Mutating a minibinder against 3-aminobutyryl-CoA deaminase

An arginine on a strand of the target, 3-aminobutyryl-CoA deaminase, marks this binding site, where it meets the acidic start of a 94-residue helical minibinder. All structures and binding effects described here come from computational prediction, not from laboratory tests.

Target sequence: MNAVTAQLRIRIGQEEAHYGGELVDGARLLRLFGDLVTEITIRTDGDEGLLAEYSEVRFTAPVRPGDFIEATAQLVRSTKLRRFVALEARKVIASCDTSPSAAQPLAEPITVCTANAVTVVPKPKRSSPPDSSRHRSDKDTVLTGGR

Starting binder: GDDDDDEEDELYDRFFQALLEKYGISYREIRLISSLMNQISYEKIYAKAQGFSKEEIREILKKAADSLDPIAKKYLSPEARAFFLKEADKLINQ

Backbone model:
Amino acid sequence: MNAVTAQLRIRIGQEEAHYGGELVDGARLLRLFGDLVTEITIRTDGDEGLLAEYSEVRFTAPVRPGDFIEATAQLVRSTKLRRFVALEARKVIASCDTSPSAAQPLAEPITVCTANAVTVVPKPKRSSPPDSSRHRSDKDTVLTGGR
Amino acid sequence: GDDDDDEEDELYDRFFQALLEKYGISYREIRLISSLMNQISYEKIYAKAQGFSKEEIREILKKAADSLDPIAKKYLSPEARAFFLKEADKLINQ
């Protein structure tokens, strides 16, 4: 067993349409990725961990209410405390313009988002002196960049 | 390199230990705070990718934080909620 992976499939509901009314907020896809990264961390460490950052987030096609999104995660690298996860979301069923409820399975899934994520499993308790030295990186940060 | 990884892991470990010891915020509370902050951060990442102005992004994030505060009120100690609100404000105003 060399690969640690996770997968989720969701249907995008009408209530997911934000700002503009006809497209789904890409933050929804990042929430889905967060769930997958949590599963990866559970499988590697027996703990949900903490999402530390996303990098190289790309939104490559629109997502609409009625679409079905299938997202996958793969562990690609580990350090002592961190797990590095590659993420991709694909539209596998597309809503159609022909009527409010029409949709069609896609023979070729369409990538809608990719990202790299890092989770951290902190050690819950130990004796150590405090250290306040910190530097921000140029990457987009979700959890730890704002510290 | 590997030395950079060890240093970065050590920074994360010290940050989390400080939250537990200095601020008296439990690991369970750190996880909820992290989850709430992630929701705000996801909105920021997407809005930046869509090319929203700094002012538009700030407004989106304020609404997101306001919508999450009832959860913080319900499940976090007052000290942990104050920490969440402070961190959210930093993220909004970056």
């Amino acid at each position: 067993m060399n690969a640690v992976t996770a997968q989720l499939r969701i249907r995008i509901g009408q209530e997911e349409a934000h700002y503009g009314g006809e497209l789904v907020d890409g933050a929804r896809l990042l929430r889905l990725f967060g769930d997958l990264v949590t599963e990866i961390t559970i499988r590697t460490d027996g703990d949900e961990g903490l999402l530390a950052e996303y990098s190289e987030v790309r939104f490559t096609a629109p997502v609409r209410p009625g679409d079905f999104i299938e997202a996958t995660a793969q562990l690609v690298r580990s350090t002592k405390l961190r797990r590095f996860v590659a993420l991709e979301a694909r539209k596998v069923i597309a809503s159609c313009d022909t009527s409010p409820s029409a949709a069609q399975p896609l023979a070729e899934p369409i990538t809608v988002c990719t990202a790299n994520a890092v989770t951290v499993v902190p050690k819950p308790k130990r004796s150590s002196p405090p250290d306040s030295s910190r530097h921000r990186s140029d990457k987009d940060t979700v959890l730890t960049g704002g510290r | 390199g590997d030395d950079d990884d060890d240093e970065e892991d050590e920074l994360y470990d010290r940050f989390f230990q400080a939250l537990l010891e200095k601020y008296g915020i439990s690991y369970r509370e750190i996880r909820l705070i992290s989850s709430l902050m992630n929701q705000i951060s996801y909105e920021k990442i997407y809005a930046k990718a869509q090319g929203f102005s700094k002012e538009e992004i700030r407004e989106i994030l304020k609404k997101a934080a306001d919508s999450l505060d009832p959860i913080a009120k319900k499940y976090l100690s007052p000290e942990a909620r104050a920490f969440f609100l402070k961190e959210a404000d930093k993220l909004i105003n970056q």

That arginine is Arg82, and it forms salt bridges with Asp5 and Asp9 of binder helix 1. Binder helix 2 runs across the target's Leu50 and Leu51 toward Ala27, Leu30, Tyr54 and Phe59. Each variant mutates the working design, the best binder so far, and is compared with it.

1. Arg14→Met/Phe15→Ala/Asn38→Thr is predicted to be binding-neutral. In helix 1, position 14 has no lasting contact with either side chain, and Ala15 gives up the phenylalanine's contact with target Arg134. In helix 2, Thr38 keeps target Leu51 but loses Val142, while binder Tyr42 gains hydrogen bonds to target Tyr54 and the Leu30 backbone. The lost contacts may be minor, or the gains may offset them.

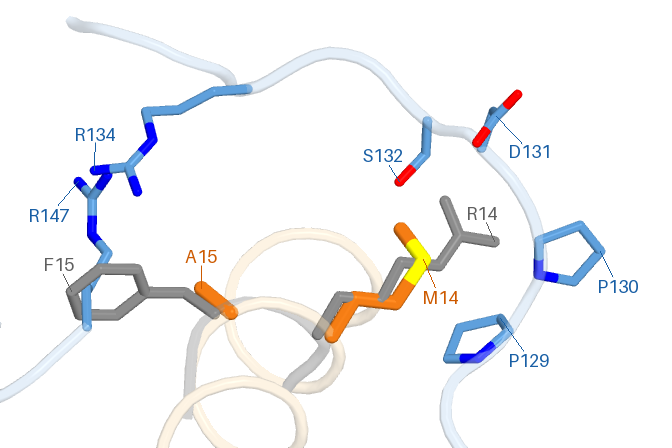
Phe15→Ala and Arg14→Met near target Pro130, Arg134 and Arg147, with old side chains gray, new ones orange and target residues blue. In every panel, a dashed line is a polar contact in that particular model; the text goes by what most predictions agree on, which may be fewer bonds.

2. Relative to the working design, Asn38→Gly leaves the modelled association about the same. Removing the side chain ends its contacts with target Leu51 and Val142, which suggests that they contribute little at this stage. The starting binder remains the working design.

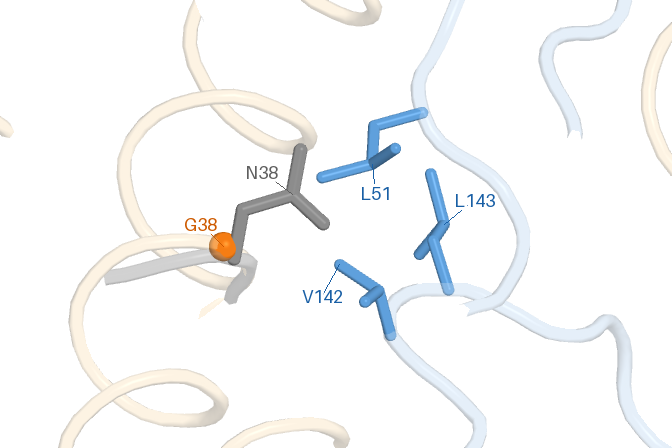
Asn38→Gly with target Leu51, Val142 and Leu143.

3. For Leu11→Tyr/Tyr12→Ala/Tyr27→Ile, the prediction is weaker binding. The Tyr12 ring lies against target Ala52, Arg82, Val120 and Arg147, whereas alanine reaches only Val120. In helix 2, Ile27 loses the tyrosine's hydrogen bond to target Asp47 and its contact with Pro122. Position 11 loses a backbone hydrogen bond to target Arg134, and the binder shifts. Removing either original tyrosine could explain the decline.

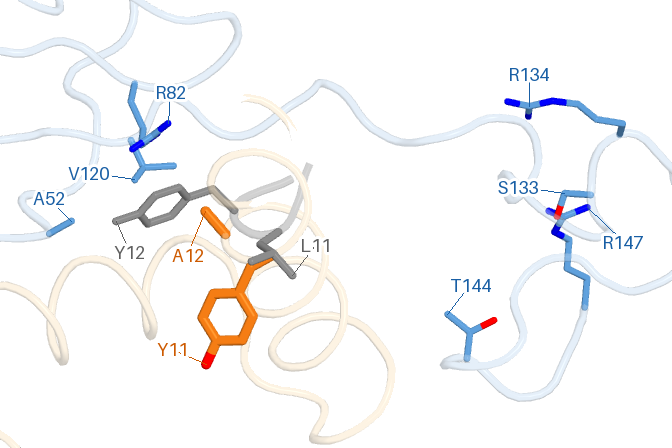
Tyr12→Ala and Leu11→Tyr with target Ala52, Arg82, Val120 and Arg134.

4. Phe16→Ile/Arg31→Lys/Phe83→Tyr is predicted to enhance affinity. Ile16 in helix 1 keeps target Leu50 and Pro122 but lets go of Val120. Lys31 in helix 2 preserves the salt bridge to target Glu48, and position 83 in helix 4 stays off the interface. The binder resettles, bringing its Asp13 against target Leu81 and its Tyr27 against Leu50. The smaller residue at 16 may permit a closer fit, though no mutation is isolated. All three enter the working design.

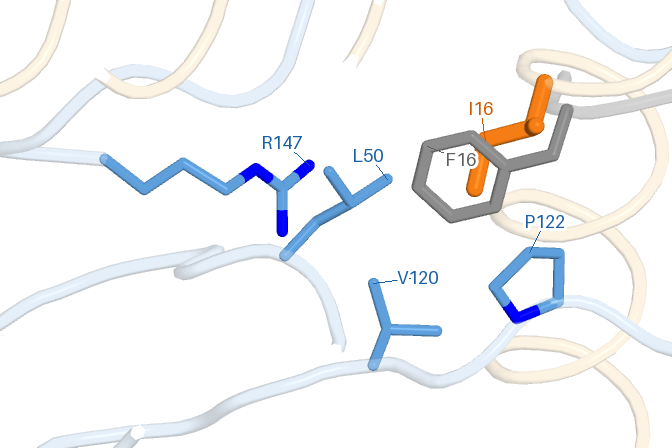
Phe16→Ile with target Leu50, Val120 and Pro122.

5. The next variant, Tyr12→Leu/Lys22→Ser/Ser34→Ala/Tyr42→Gln, is computed to bind much more loosely than the working design. Leu12 misses target Ala52. Gln42 keeps target Ala27 and Leu30 but loses Arg31, Leu51 and Tyr54, while positions 22 and 34 had only glancing contacts to begin with. The binder moves, and its Ile16 leaves target Leu50. Thinner nonpolar contact along both helices is a plausible cause.

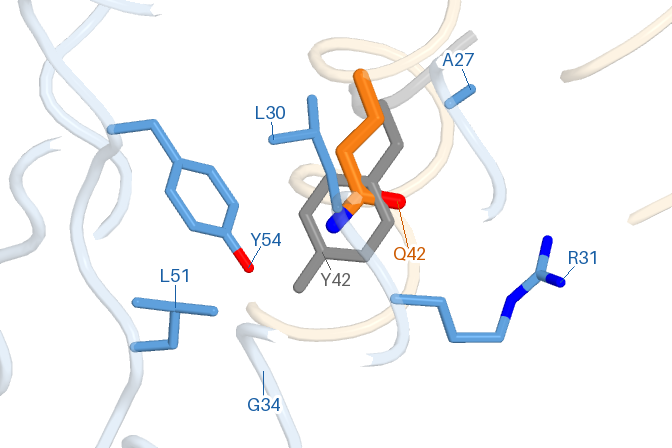
Tyr42→Gln with target Ala27, Leu30, Leu51 and Tyr54.

6. Phe15→Lys/Gln39→Arg/Tyr42→Met/Tyr83→Phe is a predicted loss for binding. Lys15 gives up the phenylalanine's contact with target Val142, and Met42 drops target Ala27 and Leu51 as the binder shifts. Arg39 in helix 2 puts a positive charge beside the target's Arg31, where repulsion may add to the cost. Position 83 still makes no lasting contact.

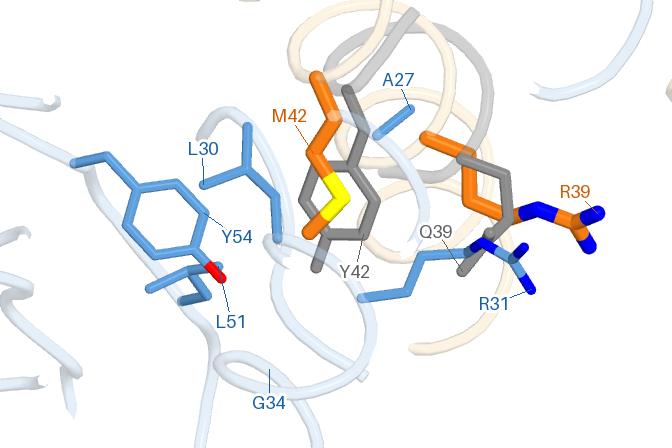
Tyr42→Met and Gln39→Arg with target Leu30, Arg31 and Tyr54.

7. Leu11→Glu does not appreciably alter the modelled association. Neither side chain holds a steady contact with the target, which probably explains why this helix 1 position accepts a charge in place of a hydrocarbon. The working design keeps leucine.

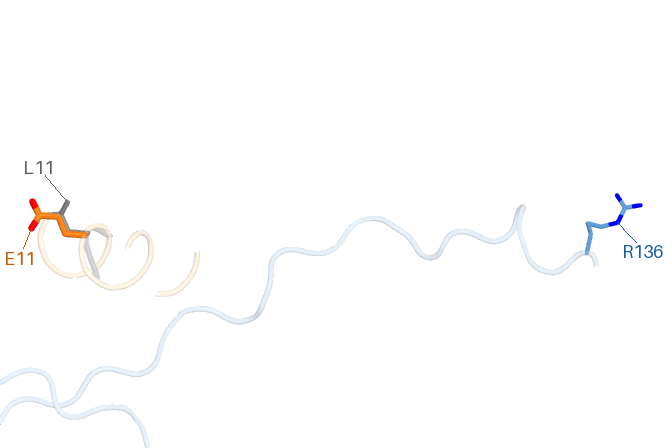
Leu11→Glu near target Arg136.

8. With Ile30→Trp/Asn38→Leu/Tyr42→Trp/Glu87→Tyr, predicted binding is far weaker. Trp30 adds target Leu143 to its Leu50 contact, Leu38 adds target Tyr54, and Tyr87 in helix 4 meets target Thr144. Trp42 leaves target Ala27, Arg31 and Leu51 and reaches Phe33, Val57, Phe59 and Cys113. The binder is displaced, with its Glu43 losing target Ala27 and its Ile45 losing target Leu30. The added bulk may unseat helix 2, so new contacts need not mean a better fit.

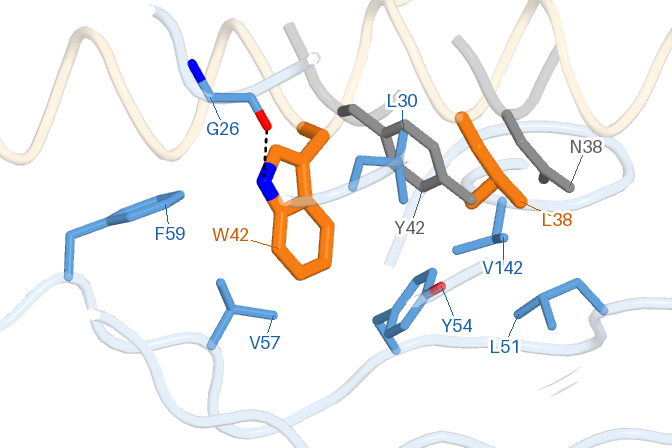
Tyr42→Trp and Asn38→Leu with target Leu30, Leu51, Tyr54 and Phe59.

9. Glu7→Ser/Tyr27→Phe/Lys31→Asn is predicted to reduce affinity sharply. The binder cannot be placed reliably on the target, so only the old contacts offer clues. Glu7 had none that lasted, but Tyr27 hydrogen-bonded to target Asp47 and Lys31 paired with target Glu48. Phenylalanine lacks the hydroxyl and asparagine lacks the charge, so the variant probably forfeits both links to this acidic loop.

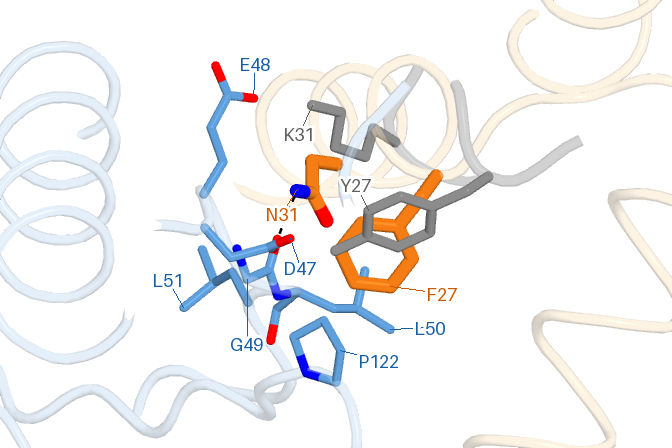
Tyr27→Phe and Lys31→Asn with target Asp47, Glu48 and Leu50.

10. Glu7→Gly/Asp9→Glu/Glu10→Ala/Asn38→Ser yields a much looser binder in the model. Asp9 hydrogen-bonds to target Thr79 and the backbone of Lys80 and Leu81, and pairs with Arg82. The longer Glu9 trades these bonds for salt bridges to target Lys80 and Lys123. Ala10 loses its own bridge to Lys123, Ser38 only grazes target Leu51, and Gly7 remains out of contact. As the binder shifts, its Asp5 loses target Arg77. The network plausibly needs aspartate's short reach, though glycine may also loosen helix 1.

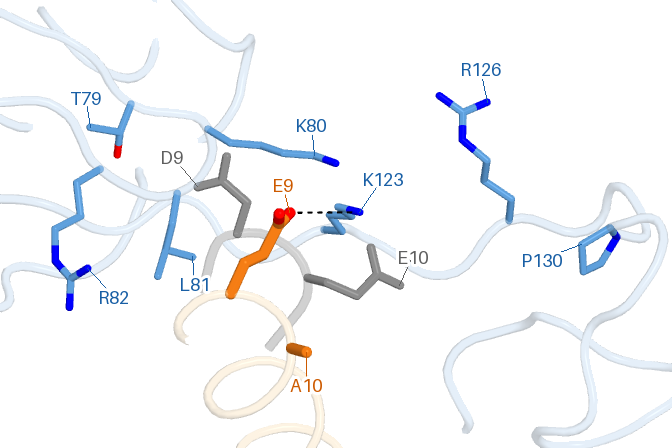
Asp9→Glu and Glu10→Ala with target Thr79, Lys80, Arg82 and Lys123.

11. Ser34→Asn is a predicted gain for binding. In helix 2, serine only brushes target Leu50, Leu51 and Leu143. Asparagine rests against Leu50 and hydrogen-bonds to the backbone of Leu51 and Leu143. This lone mutation earns the credit, probably because its longer amide reaches backbone groups among otherwise nonpolar residues. Asn34 joins the working design.

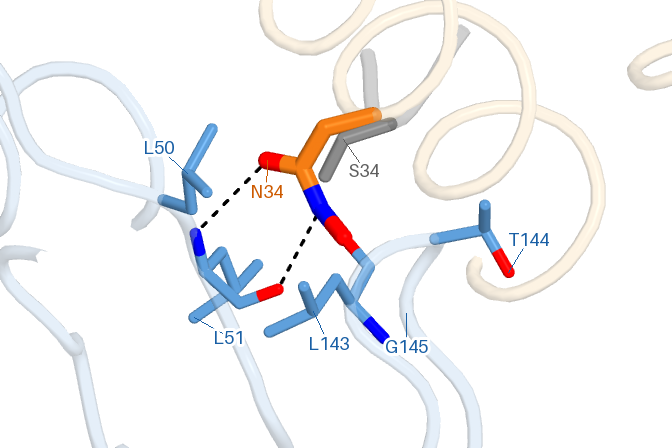
Ser34→Asn with target Leu50, Leu51 and Leu143.

12. Relative to the working design, Tyr12→Gln/Asn34→His/Asn38→Phe/Tyr42→Leu greatly weakens the predicted association. Gln12 retains only target Val120. His34 keeps the hydrogen bond to target Leu51 but loses Leu50 and Leu143. Phe38 adds target Tyr54, Leu42 meets just Leu30 and Val57, and the shift pulls binder Ile45 off target Leu30. Losses at 12 and 34 are likely contributors, but their shares cannot be separated from the others.

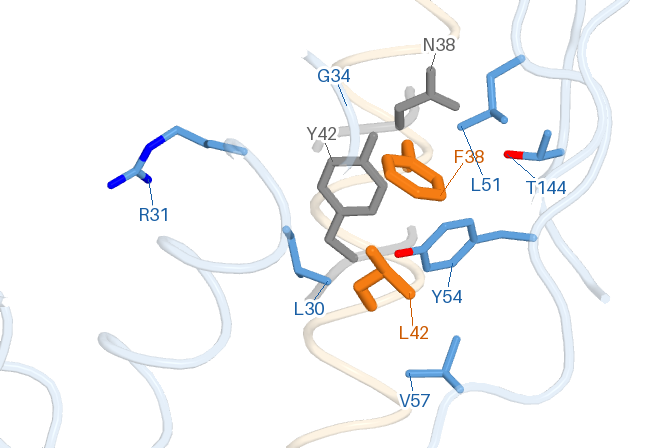
Tyr42→Leu and Asn38→Phe with target Leu30, Leu51, Tyr54 and Val57.

13. For Glu8→Asp/Arg14→Gln/Ala18→Gly/Ser41→Met, predicted binding is essentially unchanged. The shorter Asp8 eases away from target Arg82, Gln14 skims the target loop around Pro130, and position 18 stays clear. Met41 in helix 2 gains target Asp140 and Val142. These peripheral changes seem to be small or to cancel, and none is kept.

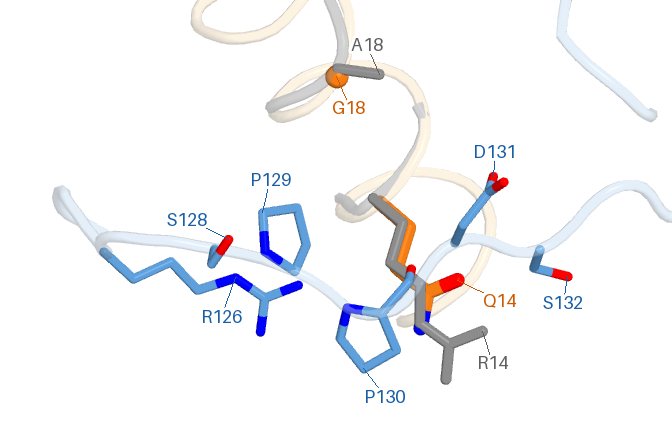
Arg14→Gln and Ala18→Gly near target Arg126, Pro129, Pro130 and Asp131.

14. Leu11→Arg/Gln17→Asp/Ser41→Leu is computed to be affinity-neutral. Position 11 again makes no steady contact, and Leu41, like the serine before it, only grazes the target's tail. The binder shifts, and Asp17 in helix 1 exchanges a faint contact with target Lys123 for a salt bridge to Lys125. If exposed to water, such a pair may be worth little. The working design stands.

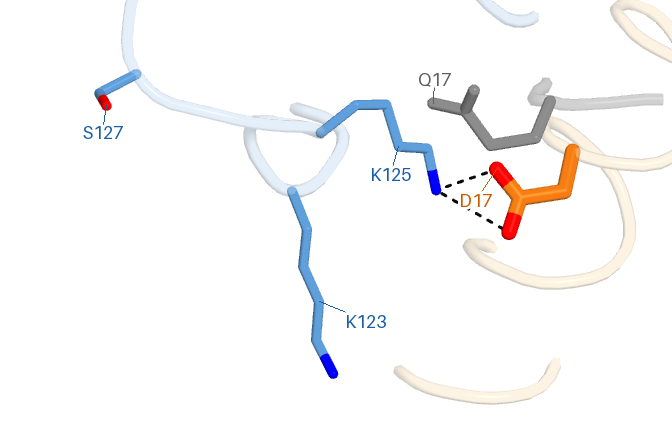
Gln17→Asp with target Lys123, Lys125 and Ser127.

15. Asp13→Gln/Glu21→Asp/Lys22→Asn is expected to bind about as tightly as the working design. In helix 1, Gln13 loses target Leu81 but preserves the hydrogen bond to the Lys123 backbone, and positions 21 and 22 stay off the interface. The charge at 13 therefore appears dispensable. These mutations are not carried forward.

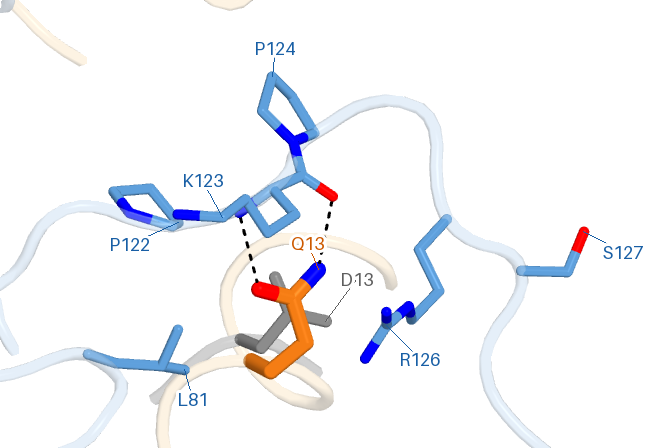
Asp13→Gln with target Leu81, Pro122 and Lys123.

16. Asp13→Tyr/Arg14→Lys/Tyr42→Asn/Tyr46→Ala is a predicted gain for binding. Tyr13 leaves target Leu81 and Lys123 to lie against Pro130, and Lys14 has no lasting partner. Asn42 keeps only target Ala27 and Leu30, while Ala46 retains Gly26 and exchanges Asp25 and Phe59 for Ala27. The binder repositions, and its Asn38 gains a hydrogen bond to the target's Leu51 backbone. Trimming both tyrosines may let helix 2 settle closer, but Gln42 made the same contacts in a much poorer variant, so position 42 alone does not explain the result. All four mutations are kept.

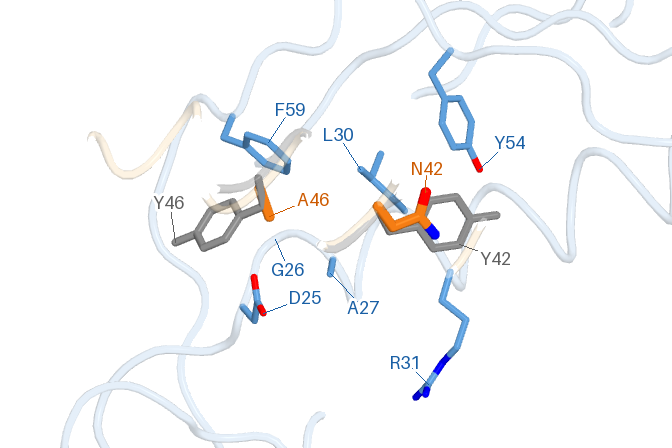
Tyr42→Asn and Tyr46→Ala with target Gly26, Ala27, Leu30 and Phe59.

The best design overall comes from variant 16 and carries the mutations of variants 4 and 11 as well. It is predicted to bind far better than the starting binder, with a confidently modelled interface.

Final binder: GDDDDDEEDELYYKFIQALLEKYGISYREIKLINSLMNQISNEKIAAKAQGFSKEEIREILKKAADSLDPIAKKYLSPEARAYFLKEADKLINQ

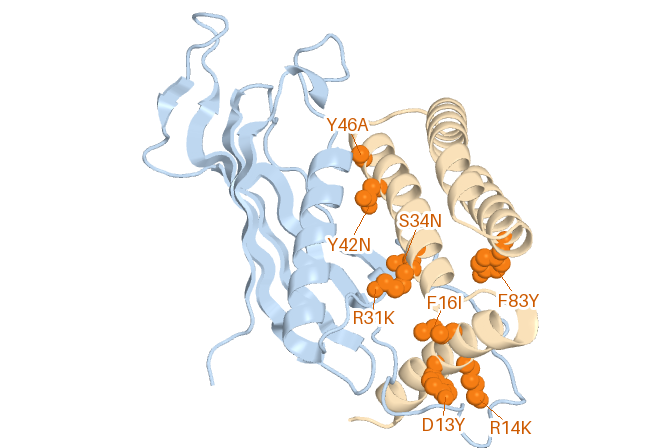
The final complex, with the target pale blue, the binder pale orange and side chains that differ from the start as orange spheres.

In helix 1, the predictions favor aspartates at 5 and 9 against the target's Arg77, Arg82 and the loop between them. They also favor tyrosine at 12, spanning target Ala52, Arg82 and Val120. Every variant replacing it fares worse, though each carries other mutations.

Around target Leu50, the favored binder residues are nonpolar Ile16 and Ile30, with Tyr27 beside target Pro122 and a positive side chain at 31 for target Glu48. The clearest single improvement is asparagine at 34, which bonds to the target's Leu51 backbone, as binder Asn38 also does in the final design. Farther along helix 2, Ile45 covers target Leu30, Tyr54 and Val57, and the compact Asn42 and Ala46 are favored as part of a set that includes Tyr13.

The predictions argue against crowding helix 2 with bulky residues at 30, 38 and 42, lengthening Asp9, stripping the polar groups that face target Asp47 and Glu48, or placing a positive charge beside target Arg31. These cautions all rest on combined mutations. Binder positions 11 and 14 appear tolerant, and extra contacts with the target's tail do not reliably improve predicted binding.